# Reading side-chain swaps in a nanobody against a DUF3024 protein

The target was a DUF3024 domain-containing protein from Actinomycetota, possibly a single domain of it.

Target sequence: MPVPPERLKERIAYIVNHHGTQHRPRLEEVTITWRGSFGYLIAWDGFLPGMNEQIKLCRIEYLGDDEEWGFAIYDPATETYVPSQLTTGRDTGHPTEAFDTAAIIHLADYTA

Starting nanobody, numbered sequentially rather than by an antibody scheme: QGQLVESGGGLVQPGGSLRLSCADAGDTSRILLKAWYRQAPGKERELVARINFDDVIGYADFVKGRFTISRDNAKSTLYLQMNSLKPEDTAMYYCARRYPSGGSPSRDYYWGQGTRVTVSA

This is the structural model for those sequences.
């Protein structure tokens, strides 16, 4: 199973954070936690009381192609990541498309 | 490293204004998240305003247009202009900064000692 190179991880993290905070300006940051081929997107909202600000969004999977990643949305009811289609109707896409798809469900209250 | 120094706090009447400053002598990097937090007695510390890593500004809902965050990179100084102050704005105000997480879960903030703002008749 391919593991994303460190420079790609850094670039994707920057792109996703920039994209996410531009489209949802109330977010402090969007981060990715990497485990093997998987990246876990988390949004952070620093404005909630008590500093409990983490919102789990989705999981992306590196498939060996910098532009086409697997996608699974976070399901809070089961605390699992469920393979799903992107808003484009495709099963794979760019990590910013993964963010956008997850944001419809998990960041509905954060529309600019 | 953790050398943030806040100033500009004080006693002010309701409706008044204060300008807080935060001098950051320790790090001149322009890729930093910078923020103002506040903590009232008996309450949790809460975010007031933030400039993120891409200069995107966010405000807490309670600000309602009364405060403006800004920075002067040449002076390594962060500001909070506070207008139309209310008694509920009474708190210790802290400057904070951190680096991007960079794919790491670490989100350690560097904090100043704070400056006190008191709003009372």
């Amino acid at each position: 199973m391919p593991v994303p190179p460190e420079r790609l991880k850094e670039r994707i993290a920057y792109i996703v954070n920039h994209h996410g905070t531009q489209h949802r300006p109330r977010l402090e940051e969007v981060t990715i936690t990497w485990r093997g081929s998987f990246g876990y997107l988390i949004a952070w909202d620093g404005f909630l009381p008590g500093m409990n600000e983490q919102i789990k969004l989705c999981r992306i999977e590196y498939l060996g192609d910098d532009e086409e990643w697997g996608f699974a949305i976070y399901d809070p009811a089961t605390e699992t990541y469920v393979p799903s289609q992107l808003t484009t109707g495709r099963d794979t896409g760019h990590p910013t498309e993964a963010f956008d798809t997850a944001a419809i469900i998990h960041l509905a209250d954060y529309t600019a | 490293q953790g050398q943030l120094v806040e100033s500009g706090g004080g006693l002010v009447q309701p409706g008044g204004s204060l300008r807080l400053s935060c001098a950051d002598a320790g790090d001149t990097s322009r890729i930093l998240l910078k923020a103002w937090y506040r903590q009232a007695p008996g309450k949790e510390r809460e975010l007031v305003a933030r400039i993120n890593f891409d200069d995107v500004i966010g405000y807490a809902d309670f600000v309602k247009g009364r405060f403006t965050i800004s920075r002067d990179n040449a002076k390594s100084t962060l500001y909070l202009q506070m207008n139309s102050l209310k008694p509920e704005d009474t708190a210790m105000y802290y400057c904070a900064r951190r680096y991007p997480s960079g794919g790491s879960p670490s989100r350690d903030y560097y904090w100043g000692q704070g400056t006190r703002v008191t709003v009372s008749a």

Every structure, and every verdict of stronger, weaker or unchanged binding, came from computation rather than measurement.

## 1. Ser104Gly

Ser104Gly, in the binder's CDR3 loop, was predicted to be harmful relative to the parent, the best design so far. The serine had no lasting contact with the target, yet the variant could not be placed on it reliably. Contacts did not explain this, though glycine may have made the loop too flexible.

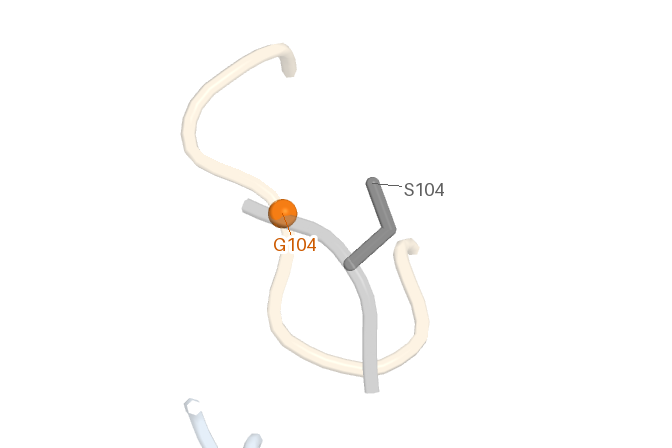
Ser104Gly, with no target residue near enough to draw; close-ups show old side chains in gray, new ones in orange and target residues in blue. In every panel, a dashed line is a polar contact in that particular model; the text goes by what most predictions agree on, which may be fewer bonds.

## 2. Arg98Tyr

The CDR3 swap Arg98Tyr was expected to hurt. In the parent, the arginine formed salt bridges with target Glu28 and Glu29, adjacent acidic residues on a strand. Tyrosine could offer a hydrogen bond but no positive charge, a plausible reason why no dependable complex emerged.

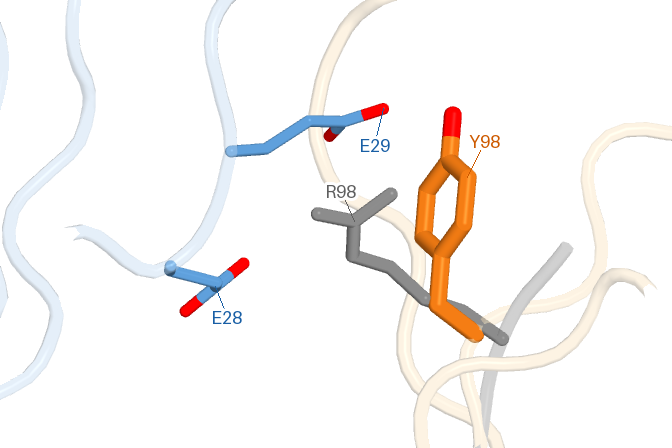
Arg98Tyr laid onto the parent's pose, beside target Glu28 and Glu29.

## 3. Arg50His + Arg98Lys + Arg107Tyr

Together, these swaps were predicted to be harmful. Arg50 in CDR2 had hydrogen-bonded to the backbone of target Pro25, Arg26 and Leu27. In CDR3, Arg98 and Arg107 had both paired with target Glu28 and Glu29, the latter arginine also reaching target Glu53 and Trp44. Replacing all three probably disrupted this polar network, but the variant's position was uncertain and the blame could not be divided.

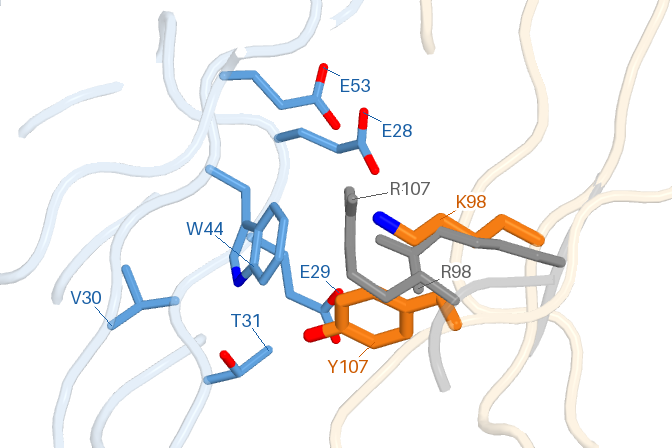
Arg107Tyr and Arg98Lys on the parent's pose, near target Glu28, Glu29, Trp44 and Glu53.

## 4. Leu33Thr + Tyr59Trp + Gly103Lys

This combination was expected to hurt. Leu33 in CDR1 had rested against target Glu28, while binder Tyr59 only grazed target Phe47 and binder Gly103 skimmed target Ile32 to Trp34. Lost packing or added bulk could have been responsible; without a credible arrangement for the variant, the two could not be distinguished.

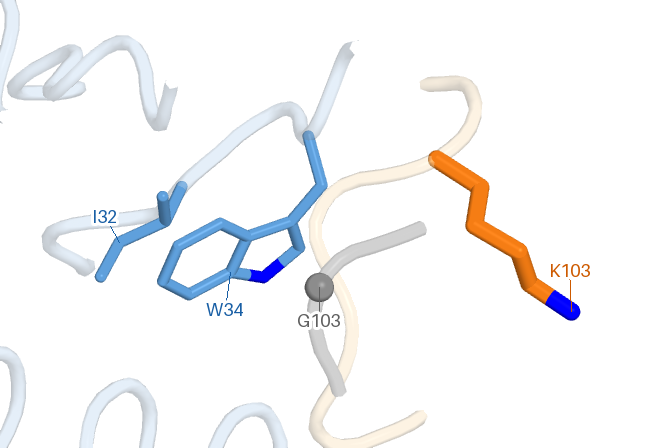
Gly103Lys overlaid on the parent's pose, with target Ile32 and Trp34.

## 5. Asn52Gln

Lengthening a CDR2 side chain through Asn52Gln was predicted to be harmful. The asparagine had hydrogen-bonded to Thr21 on a target helix, and the variant had no well-defined binding mode. Glutamine kept the amide but added a methylene group, which suggested that reach mattered as well as chemistry.

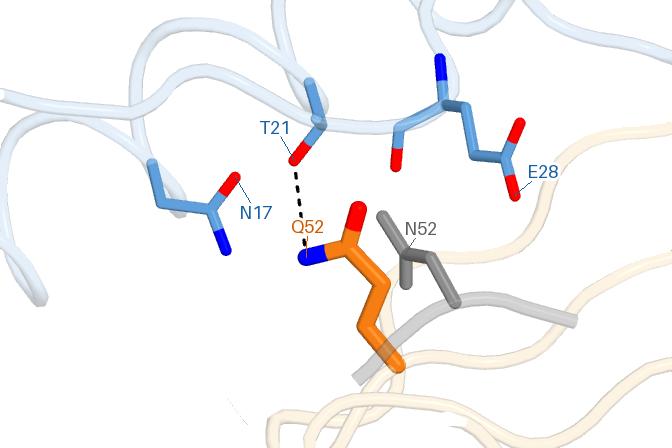
Asn52Gln with target Asn17, Thr21 and Glu28.

## 6. Gly102Phe

Gly102Phe in CDR3 was predicted to be harmless, with no clear benefit. Where glycine had made no consistent contact, the new ring lay against target Tyr14. The aromatic packing may have been offset by a cost to the loop's shape. An extra contact was not automatically a gain, and the starting design remained the parent.

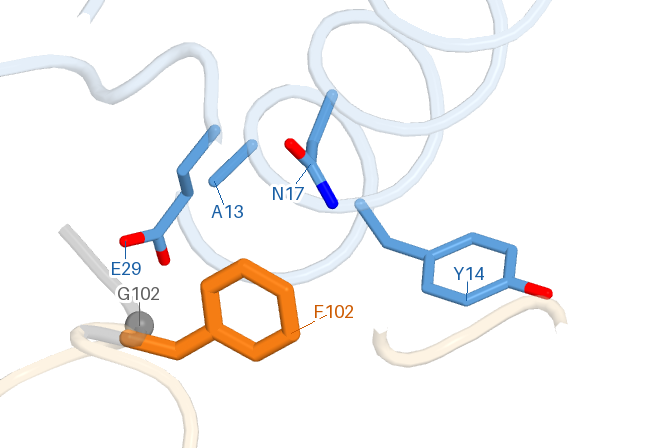
Gly102Phe with target Ala13, Tyr14, Asn17 and Glu29.

## 7. Arg98Lys

On its own, Arg98Lys was expected to hurt. The parent's salt bridges to target Glu28 and Glu29 gave way to an unresolved interface, although the positive charge was retained. Arginine's broad, flat guanidinium group can donate hydrogen bonds in several directions, so it probably spanned the two carboxylates better than lysine's single amine could.

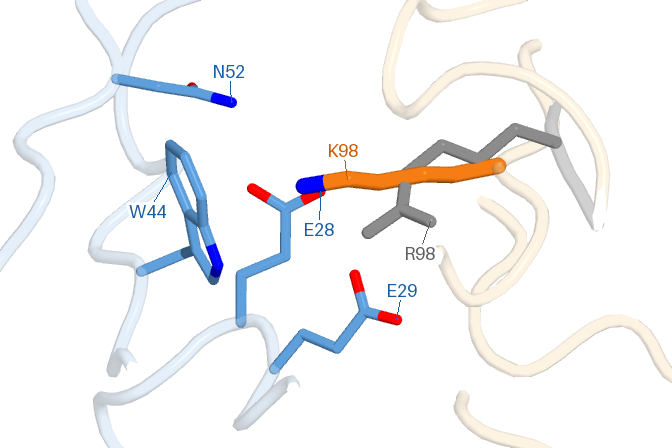
Arg98Lys with the target's Glu28, Glu29, Trp44 and Asn52.

## 8. Gly58Lys + Ser101Asn + Arg107Ile

These three swaps were predicted to be harmful. Binder Gly58 had brushed target Pro25 and Phe47, and binder Ser101 had hydrogen-bonded to target Glu29 through both backbone and side chain. Isoleucine could not reproduce the salt bridges of binder Arg107. A weaker hold on the acidic strand was a likely cause, though the variant gave no trustworthy structure to check.

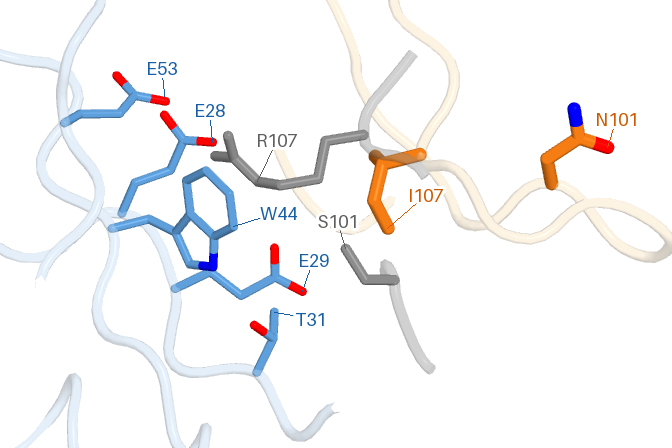
Arg107Ile and Ser101Asn on the parent's pose, near target Glu28, Glu29, Trp44 and Glu53.

## 9. Asn52Ser + Tyr59Val + Arg98Asn

Shortening these three side chains was expected to hurt. Binder Asn52 had bonded to target Thr21, and binder Tyr59 had lightly met target Phe47. The variant's placement was unclear, but a neutral asparagine at binder position 98 could form no salt bridge with the target's glutamates, making it a reasonable suspect given the earlier single swaps there.

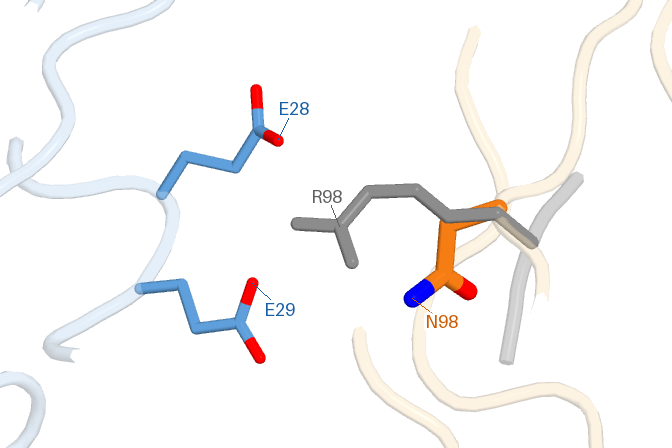
Arg98Asn superimposed on the parent's pose, with target Glu28 and Glu29.

## 10. Leu33Val + Arg50Lys + Asp54Tyr

The predicted effect of this set was harmful, and no convincing complex appeared. Valine shortened the binder side chain that had leaned on target Glu28, and tyrosine displaced the CDR2 aspartate that had hydrogen-bonded to target His18. Lysine was probably also less able than binder Arg50 to bond along the target's backbone from Pro25 to Leu27.

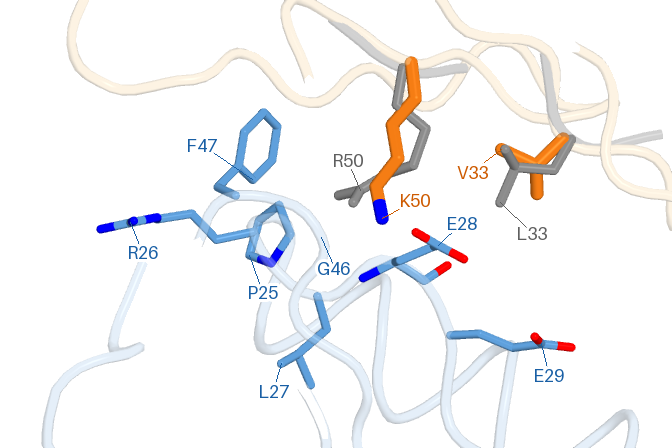
Arg50Lys and Leu33Val on the parent's pose, with target Pro25 through Glu29, Gly46 and Phe47.

## 11. Gly103Thr

Gly103Thr in CDR3 was expected to help. Glycine had only skimmed target Ile32, Thr33 and Trp34, whereas threonine settled against Lys9 and Glu10 on a target helix. Its small, branched side chain may have met the carbon portions of those residues while staying polar enough for their charged surroundings. The swap was carried forward into a new parent.

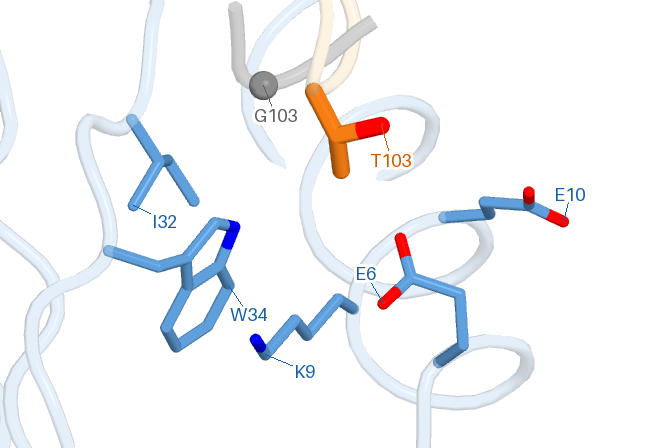
Gly103Thr with target Glu6, Lys9, Glu10, Ile32 and Trp34.

## 12. Leu33Ile

Against the new parent, Leu33Ile was predicted to be very harmful. The CDR1 leucine had packed against target Glu28, and with isoleucine the binder found no reliable seat. Because the two side chains match in size and are both hydrophobic, shape was the likely issue: isoleucine branches closer to the backbone.

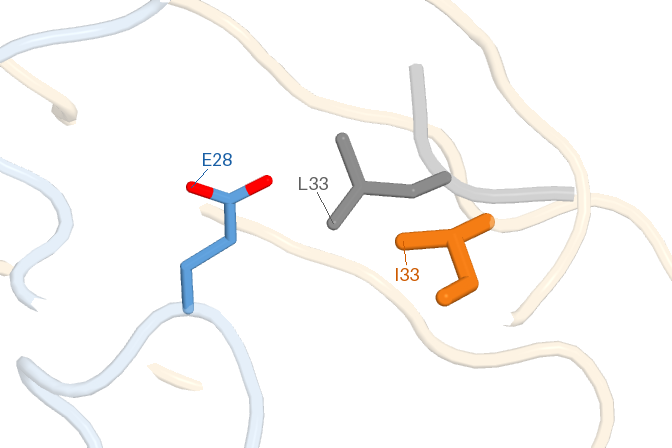
Leu33Ile beside target Glu28.

## 13. Val56Gln + Thr103Tyr + Arg107Lys

This trio was expected to hurt badly, and its interface was undefined. Binder Val56 had made a nonpolar contact with target Pro25, and binder Thr103 had fitted against target Lys9 and Glu10. Binder Arg107 had bridged target Glu28 and Glu29 while lying on target Trp44. Glutamine's polarity, tyrosine's bulk or the missing guanidinium could each have contributed.

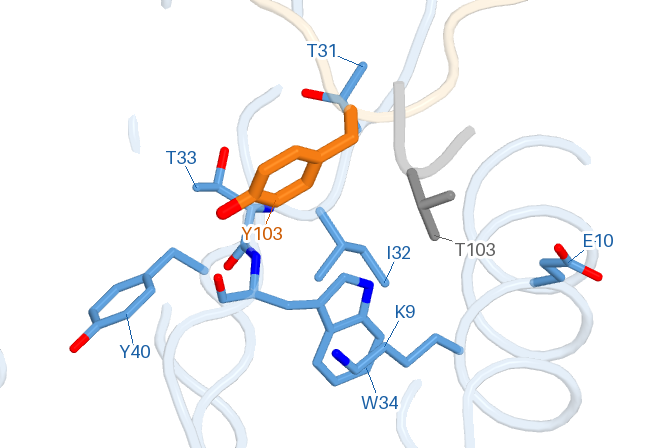
Thr103Tyr on the parent's pose, near target Lys9, Glu10, Trp34 and Tyr40.

## 14. Leu33His + Gly58Val + Tyr59Ile

A strongly harmful effect was predicted for these swaps. Histidine put a polar ring where the binder's leucine had met target Glu28, while Gly58 and Tyr59 in CDR2 had only glancing contact with target Phe47. The sensitivity of binder position 33 made it a suspect, but the variant could not be positioned well enough to say more.

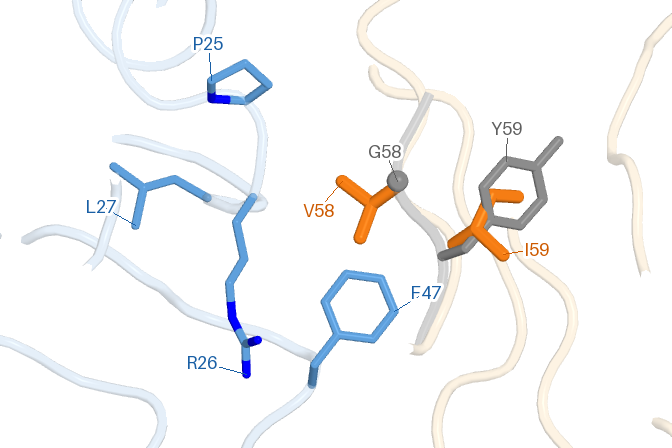
Gly58Val and Tyr59Ile on the parent's pose, with target Pro25, Arg26, Leu27 and Phe47.

## 15. Asp54Ile + Arg98Asp + Arg107Leu

Combining these swaps was expected to hurt severely. Isoleucine could not keep binder Asp54's hydrogen bond to target His18, and both CDR3 arginines facing target Glu28 and Glu29 were gone. No secure binding mode was found. An aspartate facing those glutamates would probably have added repulsion to the lost attraction.

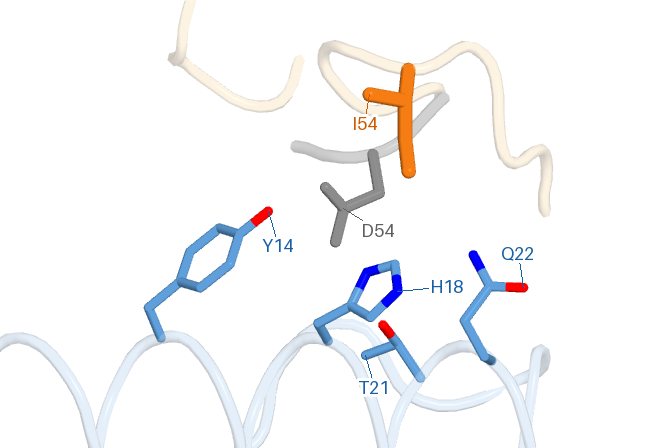
Asp54Ile overlaid on the parent's pose, with target Tyr14, His18, Thr21 and Gln22.

## 16. Asp54Leu + Tyr59Phe + Pro100Asp

These changes were predicted to be very harmful and left the complex uncertain. Leucine removed the binder carboxylate that had bonded to target His18. Binder Tyr59 and Pro100 had scarcely met target Phe47 and Glu29, respectively, but the new CDR3 aspartate may have brought negative charge too close to that glutamate.

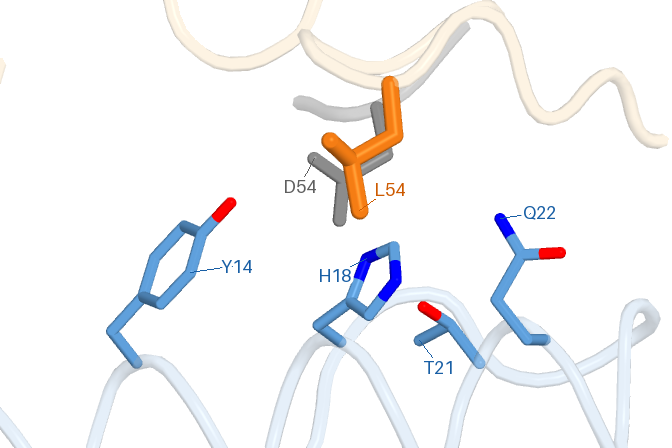
Asp54Leu on the parent's pose, beside target Tyr14, His18, Thr21 and Gln22.

## 17. Gly58Val + Tyr59His + Arg98Asn

This group of swaps was expected to hurt greatly. The two CDR2 positions had been marginal neighbours of target Phe47, whereas binder Arg98 had held target Glu28 and Glu29. Like every other variant lacking that arginine, this one had no dependable fit, although the CDR2 swaps may have shared the blame.

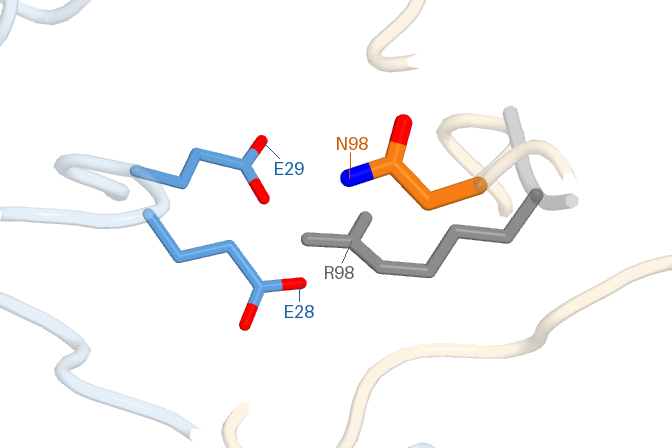
Arg98Asn with target Glu28 and Glu29.

## 18. Val56Ile + Gly58Tyr + Pro100Met

Together, these swaps were predicted to be very helpful. In CDR2, Ile56 kept valine's contact with target Pro25 and added target Gln22, while Tyr58 lay against target Arg26 and Phe47, where glycine had offered almost nothing. In CDR3, Met100 reached target Tyr14, replacing proline's faint contact with target Glu29. Larger, mostly nonpolar side chains plausibly filled space around the charged core, though none could be credited alone.

The interface also shifted elsewhere. Binder Leu32 gained packing against target Glu29, and framework Tyr37 gained hydrogen bonds to target Glu28 and the backbone of target Gly46. Binder Leu47 and Ala60 stopped packing against target Gly46 and Phe47, respectively, and binder Asp61 lost its salt bridge to target Arg26. All three swaps were kept.

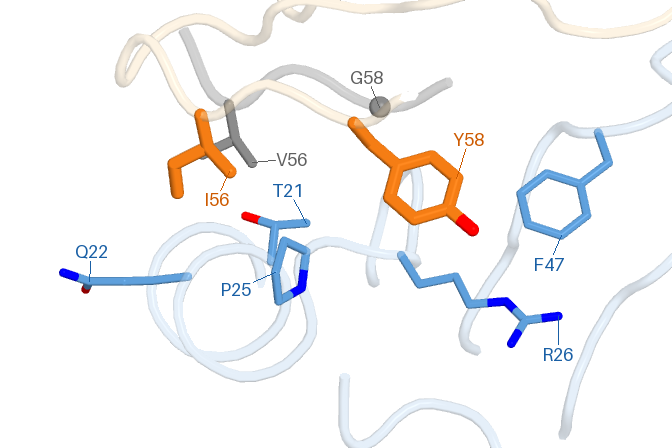
Val56Ile and Gly58Tyr with target Thr21, Gln22, Pro25, Arg26 and Phe47.

## What the target asked of a binder

The best design carried Val56Ile + Gly58Tyr + Pro100Met + Gly103Thr. It was predicted to bind far better than the start, with moderate confidence in the modelled interface.

Final sequence: QGQLVESGGGLVQPGGSLRLSCADAGDTSRILLKAWYRQAPGKERELVARINFDDIIYYADFVKGRFTISRDNAKSTLYLQMNSLKPEDTAMYYCARRYMSGTSPSRDYYWGQGTRVTVSA

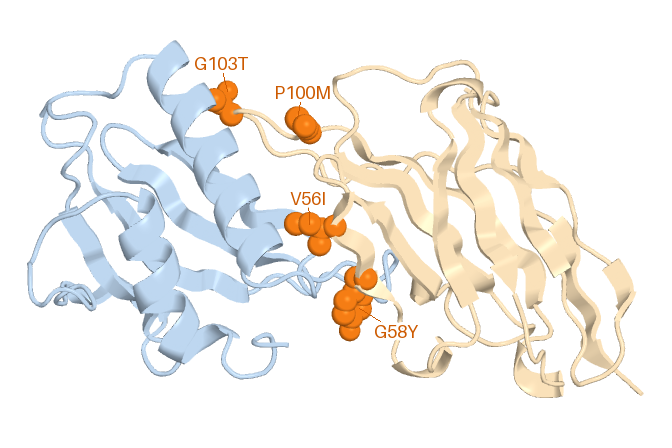
The final complex, with the target pale blue, the binder pale orange and side chains that differ from the start as orange spheres.

The predictions favored a binder built around target Glu28 and Glu29. Binder Arg98 and Arg107 supplied salt bridges, Tyr37, Ser101 and Tyr109 added hydrogen bonds, and Leu32 and Leu33 provided packing. Single swaps supported keeping binder Arg98, Leu33 and Asn52, although the last no longer showed a steady contact in the final model. Binder Arg50 held the backbone of a target loop, and binder Asp54 bonded to target His18. These two, like Arg107 and Ser101, were changed only in combinations, so the case for each was less direct.

Around that core, the predictions favored added packing: a small threonine at binder position 103 against target Lys9 and Glu10 and, as a set, an aliphatic side chain at 56 by target Pro25, an aromatic at 58 by target Arg26 and Phe47, and methionine at 100 by target Tyr14.

They argued against removing positive charge opposite the target's glutamates, against glycine at binder position 104, and against assuming that a similar side chain would do: Arg98Lys, Asn52Gln and Leu33Ile were each expected to hurt.